Engineer: The binder covers a mostly helical patch of glutathione transferase from Gossypium, where nonpolar side chains lie among positively charged ones.

The target sequence is: MVDQWLEVEAHNFNDLVYTLVFQLLILPRMGKQGDTALVLSCQQKLEKVLDIYEQRLSTTTYLAGDSFTLADLSHLPALRYLVDDVGMWHMVSQRKHVNAWWETISNRAAWKKLMKLASY

The starting binder, a nanobody, is: QVQLQESGGGLVQSGGSLRLSCAASRNIANAYAMGWYRQAPGNQRELVASIFRNGITYYVDSVKGRFTISRDIAENTVYLQMNSLNPEDTAVYYCKGIWDTDGSLYDYWGKGTQVTVSS

Co-folded model of the target and the binder:
């Protein structure tokens, strides 16, 4: 039940981040201007989602409890875009427990190996 | 690395039609966007049409209703159907694609195919 709820939230989180990717990264690369109002709306919704994550992660190491699960893994690609390419590192860094969670999951050896393989 | 190869260009009379193809070496279902650009002599390269991963398409006003961008995932190919061609459509047409590699976005361009519309 908790895992199913967190999986639903992961889809909501991912949808918001990939909308930012589309508006801020993809459209300009195709010579089109992103929708500024949509970007602002997504940022505001994402702040609320991350506040919920902050509260959850204040009591657990990972989203679904004390062990790394698919609930955490499913967030990594979107989080990397949010932090690195979209330019919204502050959304993660200003939330103590979300930031610690990001540091923990982004430094796992399997994820780092996957990132290296996918660049070539 | 991704390779894009255009084909289907050539000489056609005004009012005629051509279909351009862009064969990709990487799965186009995973491209964030594919598109066609064109460049006439002495002009800047301009967007003609784009198709995004979610299927949404875009066309510059001068080609709306005449050109159709599409893709065939099984053939891993993007197409530009060009109808009712006029001499102002004469240009080198380039295919462009955007893919994620290791969490970074990269632009890939084909070498271009010449389209010449005679009056």
């Amino acid at each position: 039940m908790v895992d199913q709820w967190l999986e639903v939230e992961a889809h909501n989180f991912n949808d918001l981040v990939y909308t930012l990717v589309f508006q801020l990264l993809i459209l300009p690369r195709m010579g089109k201007q992103g929708d500024t109002a949509l970007v602002l709306s997504c940022q505001q919704k994402l702040e609320k989602v991350l506040d919920i994550y902050e509260q959850r992660l204040s009591t657990t190491t990972y989203l679904a409890g004390d062990s790394f699960t698919l609930a955490d893994l499913s967030h990594l690609p979107a989080l990397r875009y949010l932090v690195d390419d979209v330019g919204m590192w502050h959304m993660v860094s200003q939330r103590k427990h979300v930031n610690a969670w990001w540091e923990t999951i982004s430094n796992r050896a399997a994820w780092k190996k996957l990132m290296k393989l996918a660049s070539y | 690395q991704v390779q894009l190869q255009e084909s289907g260009g050539g000489l056609v009379q005004s009012g005629g039609s051509l279909r351009l193809s862009c064969a990709a070496s990487r799965n186009i279902a995973n491209a964030y966007a594919m598109g066609w650009y064109r460049q006439a002599p002495g002009n800047q390269r301009e967007l003609v049409a784009s198709i995004f991963r979610n299927g949404i398409t875009y066309y510059v006003d001068s080609v709306k209703g005449r050109f159709t961008i599409s893709r065939d995932i099984a053939e891993n190919t993007v197409y530009l159907q060009m109808n009712s061609l006029n001499p102002e459509d004469t240009a080198v047409y380039y295919c462009k694609g955007i893919w994620d590699t290791d969490g970074s976005l990269y632009d890939y361009w084909g070498k271009g195919t010449q389209v010449t519309v005679s009056s």

Analyst: That patch includes target F22, I26, R29 and M30 on a helix, K32 in the following loop, and R80 and Y81 on another helix. Numbering is sequential along each chain, with no antibody scheme. All structures and binding effects here are computed rather than measured. Each mutant is compared with the reference, the best design so far.

Engineer: In the binder's CDR3, S104 grazes target R80, while L105 rests against target L25, I26, R29 and Y81, its backbone hydrogen-bonded to R29. Is the S104P, L105Y mutant worse at binding than the reference?

Analyst: Yes, it is predicted to be far worse. No reliable complex emerges. Proline may constrain the loop or tyrosine may crowd the site, but this pair cannot separate the two.

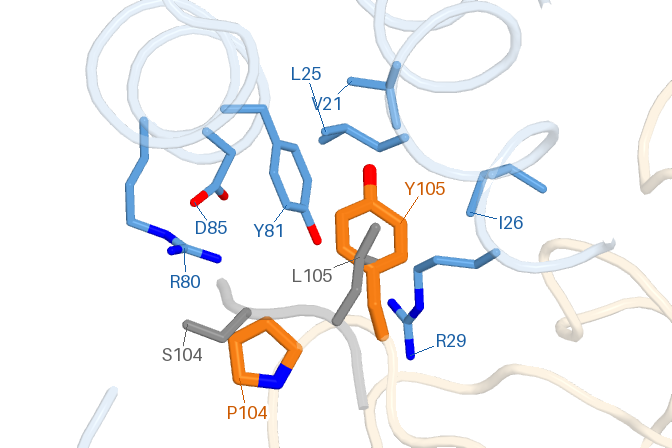
Binder S104P and L105Y, old side chains gray and new ones orange, with target residues including I26, R29, R80 and Y81 in blue. In every panel, a dashed line is a polar contact in that particular model; the discussion ignores those that don't recur across predictions.

Engineer: F52 in CDR2 touches target F22, I26, L27 and M30. Would F52T likely compromise the binder's hold?

Analyst: Yes, severely, according to the prediction. The binder's placement becomes uncertain, probably because threonine is too small and polar to cover that hydrophobic cluster.

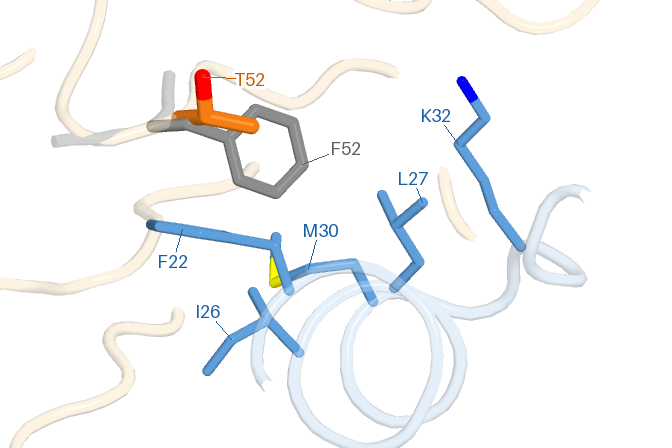
Binder F52T with target F22, I26, L27 and M30.

Engineer: A33 in CDR1 meets target M30, and Y58 in CDR2 meets target K32. I only have budget for improvements. Does A33I with Y58D qualify?

Analyst: It doesn't; predicted binding is about flat. I33 adds target I26 and D58 forms a salt bridge with target K32, but binder F52 loses target I26, L27 and M30. Gains and losses may cancel.

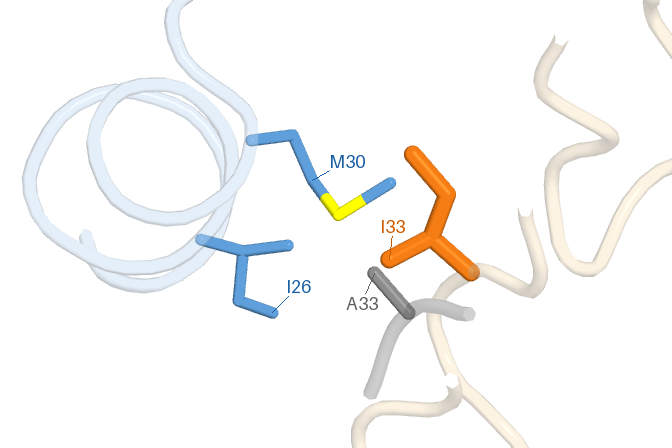
Binder A33I with target I26 and M30.

Engineer: If L105Y went in alone, replacing the leucine between target I26 and Y81, would the complex be more or less stable?

Analyst: Much less stable, as modelled, with no dependable arrangement. Tyrosine does that without the proline, plausibly because its ring and hydroxyl fit the leucine's site poorly.

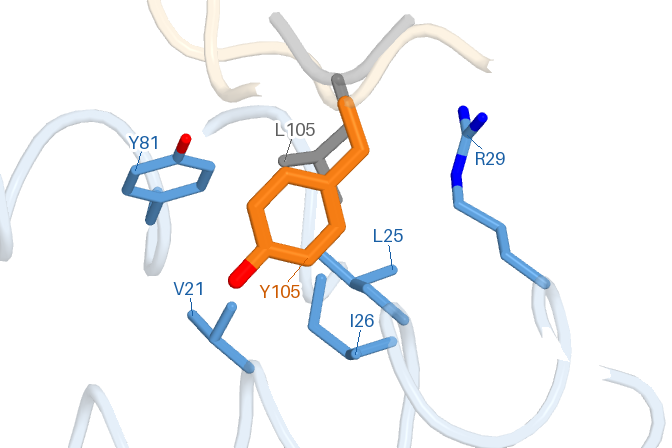
Binder L105Y with target L25, I26, R29 and Y81.

Engineer: In CDR3, T101 touches target S119 and Y106 brushes target R29. Does T101E with Y106N help or hurt?

Analyst: It helps predicted binding, and this mutant becomes the reference. Neither new residue keeps a steady target contact. Binder Y37, L47 and S50 gain contacts with target M30, while binder K96 and L105 lose hydrogen bonds to target R29. The binder may settle differently, but the contacts do not clearly explain the gain.

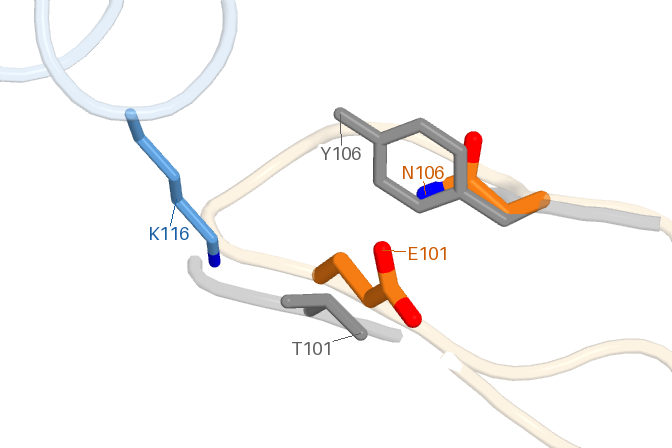
Binder T101E and Y106N with target K116.

Engineer: Y32 in CDR1 lies against target F22 and I26, and K96 in CDR3 against target M30. Does the Y32I, K96I mutant bind less well than the reference?

Analyst: Yes, far less well in the prediction, which cannot place it reliably. Branched isoleucine may fit poorly at either position; which one matters is unresolved.

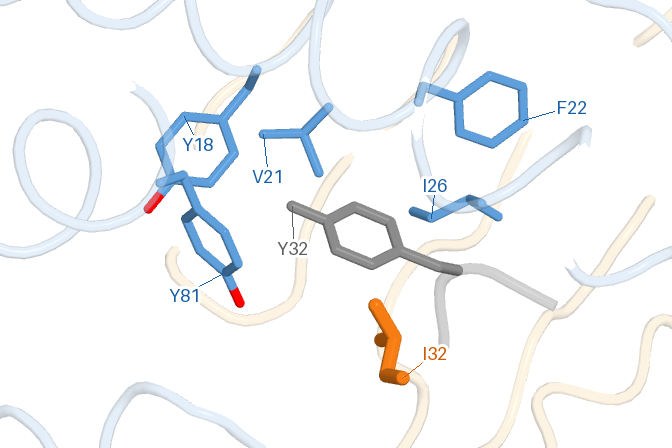
Binder Y32I with target Y18, F22 and I26.

Engineer: Binder S104 now hydrogen-bonds to target Y81 through its backbone. Is S104V worse at binding than the reference?

Analyst: No, it is predicted to be better, and it is carried forward. Valine keeps that bond and adds contact with target R80, M115 and A118, probably burying nonpolar surface that serine leaves open.

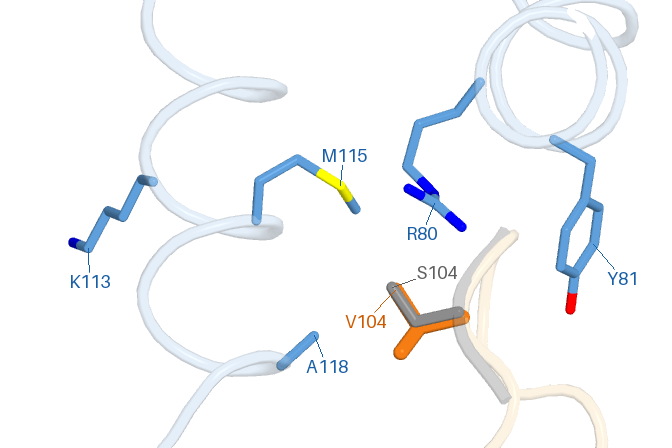
Binder S104V with target R80, Y81, M115 and A118.

Engineer: Would replacing that valine through V104W, together with Y32Q at the tyrosine touching target F22 and I26, likely compromise the hold?

Analyst: Unlikely; the hold is expected to tighten, and both join the reference. Q32 retains only target I26. W104 keeps target R80 and the Y81 bond but gives up M115 and A118. These thinner contacts do not explain the gain, and neither substitution can claim it alone.

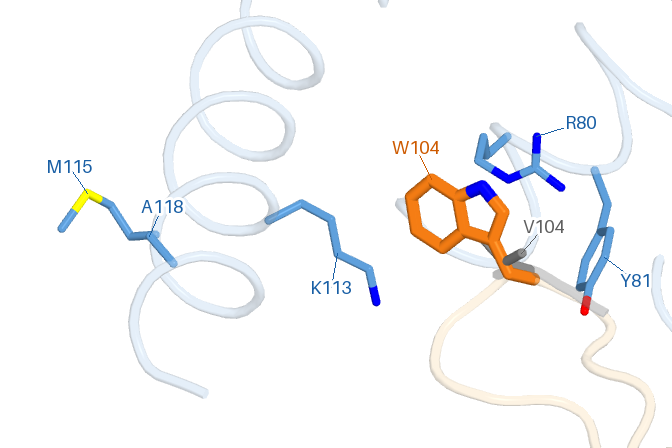
Binder V104W with target R80, Y81, M115 and A118.

Engineer: G35 in CDR1 only just reaches target M30. Does G35N qualify for my budget?

Analyst: It doesn't; computed binding drops sharply, leaving no convincing complex. There may be no room for a side chain so close to target M30.

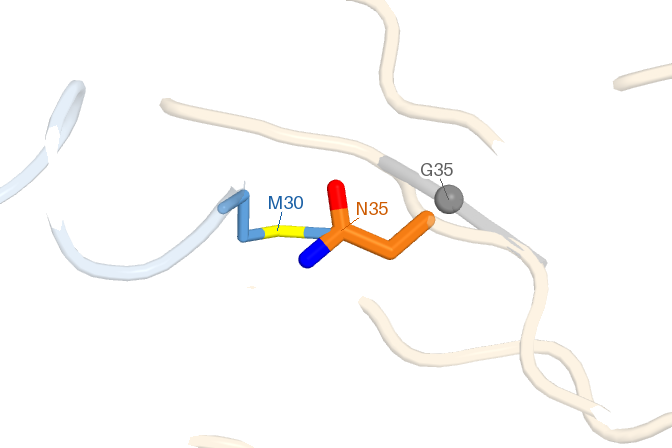
Binder G35N with target M30.

Engineer: Binder W104 leans on target R80. With W104L, would the complex be more or less stable?

Analyst: About equally stable, as predicted, so tryptophan stays. Leucine keeps target R80 and the backbone bond to Y81 and regains M115 and A118, suggesting that those extra contacts are not decisive.

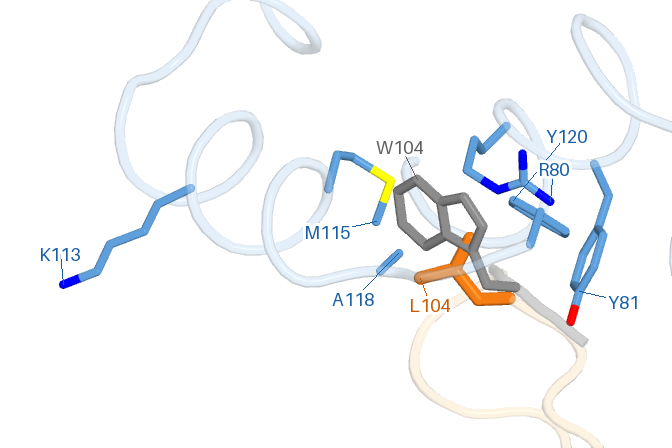
Binder W104L with target R80, Y81, M115 and A118.

Engineer: Binder L105 now nestles among target V21, L25, I26, R29 and Y81. Does L105R help or hurt?

Analyst: It hurts predicted binding badly, and no trustworthy placement remains. Arginine would presumably bring positive charge into a largely nonpolar site beside target R29.

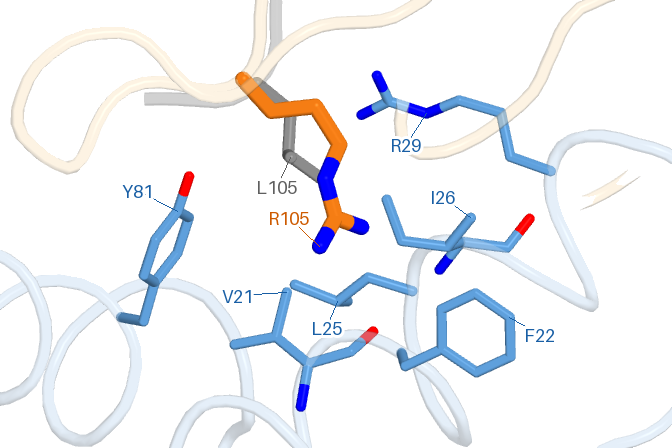
Binder L105R with target V21, L25, I26, R29 and Y81.

Engineer: Binder Q32 touches target I26, and I98 in CDR3 touches target R29 and M30. Does the Q32M, I98W mutant bind less well than the reference?

Analyst: Yes, it is expected to bind far less well. Its geometry is uncertain. Tryptophan may be too bulky against the helix, though the methionine could contribute.

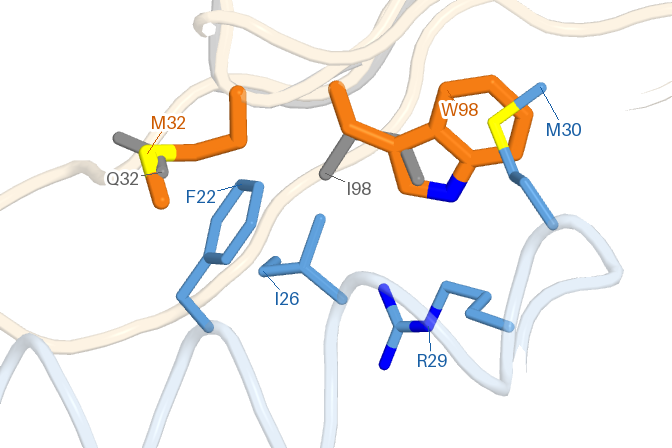
Binder Q32M and I98W with target F22, I26, R29 and M30.

Engineer: R53 in CDR2 skims target F22, while D100 in CDR3 touches and hydrogen-bonds to target Y81. Is the R53L, D100W mutant worse at binding?

Analyst: Yes, predicted binding is worse. L53 settles against target F22, and W100 against target Y18, V21 and Y81. However, the aspartate's hydrogen bond disappears, as do backbone bonds from binder G103 and W104 to target R80 and Y81. The added nonpolar contact may not repay those losses.

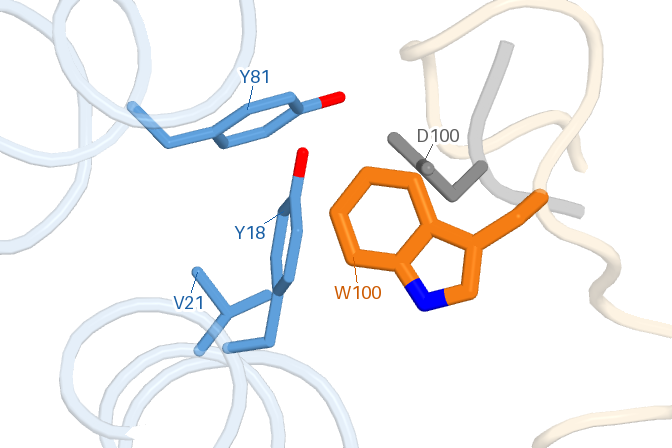
Binder D100W with target Y18, V21 and Y81.

Engineer: Back to binder W104, beside target R80. Would W104R likely compromise the hold?

Analyst: Unlikely; the modelled hold stays about the same, and the reference is unchanged. Arginine puts a like charge near target R80, yet touches it and A118 and keeps the backbone bond to Y81. Its long carbon stem probably stands in for a nonpolar side chain.

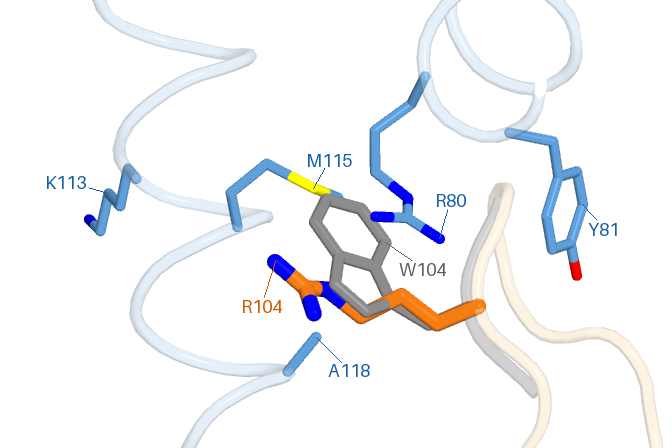
Binder W104R with target R80, Y81 and A118.

Engineer: Binder Y58 covers target G31 and K32, and the backbone of binder G103 bonds to target R80. Does Y58M with G103Y qualify as an improvement?

Analyst: It doesn't; predicted binding falls steeply. M58 meets target L27 and K32, while Y103 reaches target P77, W111 and L114, with backbone bonds to R80 and Y81. Binder Y37, F52 and N54 lose target M30, K32 and F22, respectively. That may reflect a shifted fit, but hardly explains so large a fall.

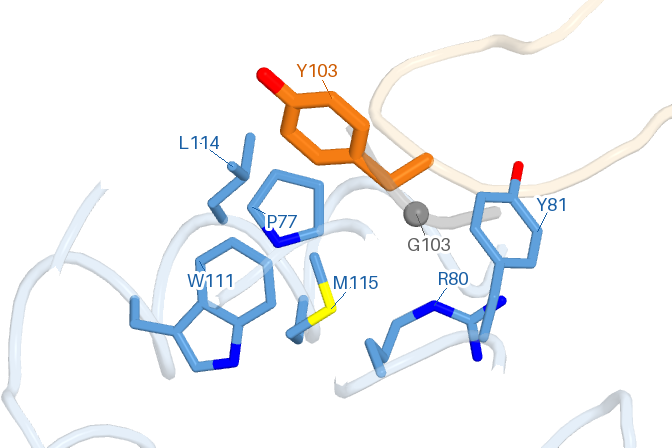
Binder G103Y with target P77, R80, Y81, W111 and L114.

Engineer: Binder W104 adjoins target R80, and binder L105 fills the site lined by target V21, L25 and I26. With W104D and L105M, would the complex be more or less stable?

Analyst: Far less stable, by prediction. D104 scarcely reaches target R80 and Y81. M105 keeps target I26, R29 and Y81 but loses V21 and L25. Reduced nonpolar contact at either position could be responsible.

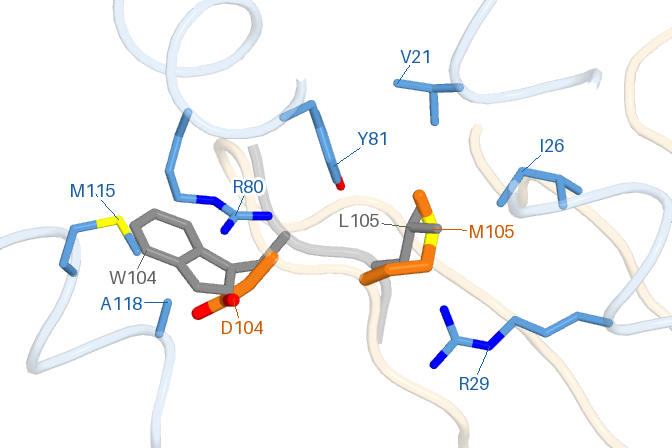
Binder W104D and L105M with target V21, I26, R29, R80 and Y81.

Engineer: Which design comes out best overall?

Analyst: The one carrying Y32Q, T101E, S104W and Y106N, predicted to bind far better than the start, with a confidently modelled interface.

Its sequence is: QVQLQESGGGLVQSGGSLRLSCAASRNIANAQAMGWYRQAPGNQRELVASIFRNGITYYVDSVKGRFTISRDIAENTVYLQMNSLNPEDTAVYYCKGIWDEDGWLNDYWGKGTQVTVSS

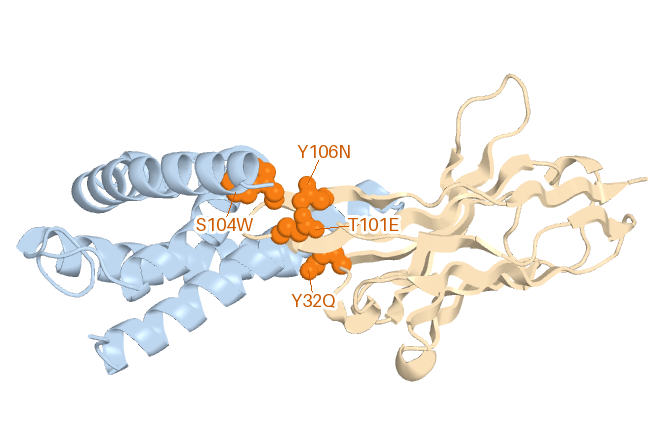
The whole final complex, target pale blue and binder pale orange, with side chains that differ from the start as orange spheres.

Engineer: So what does this target want from a binder?

Analyst: The predictions favor closely fitted hydrophobic cover for the helix running through target I26 and M30. That means an aromatic ring at binder position 52 and leucine at 105, with binder A33, Y37, L47, K96 and I98 gathered around target M30 and glycine kept at binder position 35.

On the polar side, the favored design has binder D107 paired with target R29, binder D100 bonded to target Y81, and the CDR3 backbone bonded to target R80 and Y81. Binder position 104 seems to need a side chain with enough carbon to lie along target R80: valine outperforms serine, and tryptophan, leucine and arginine fare alike.

The predictions argue against threonine at binder position 52, asparagine at 35, and tyrosine or arginine at 105. Bulky aromatics at 98, 100 or 103, isoleucine at 96 and aspartate at 104 are also suspect, although each appears only alongside another substitution. Preserving the existing fit is favored over adding contacts that disturb it.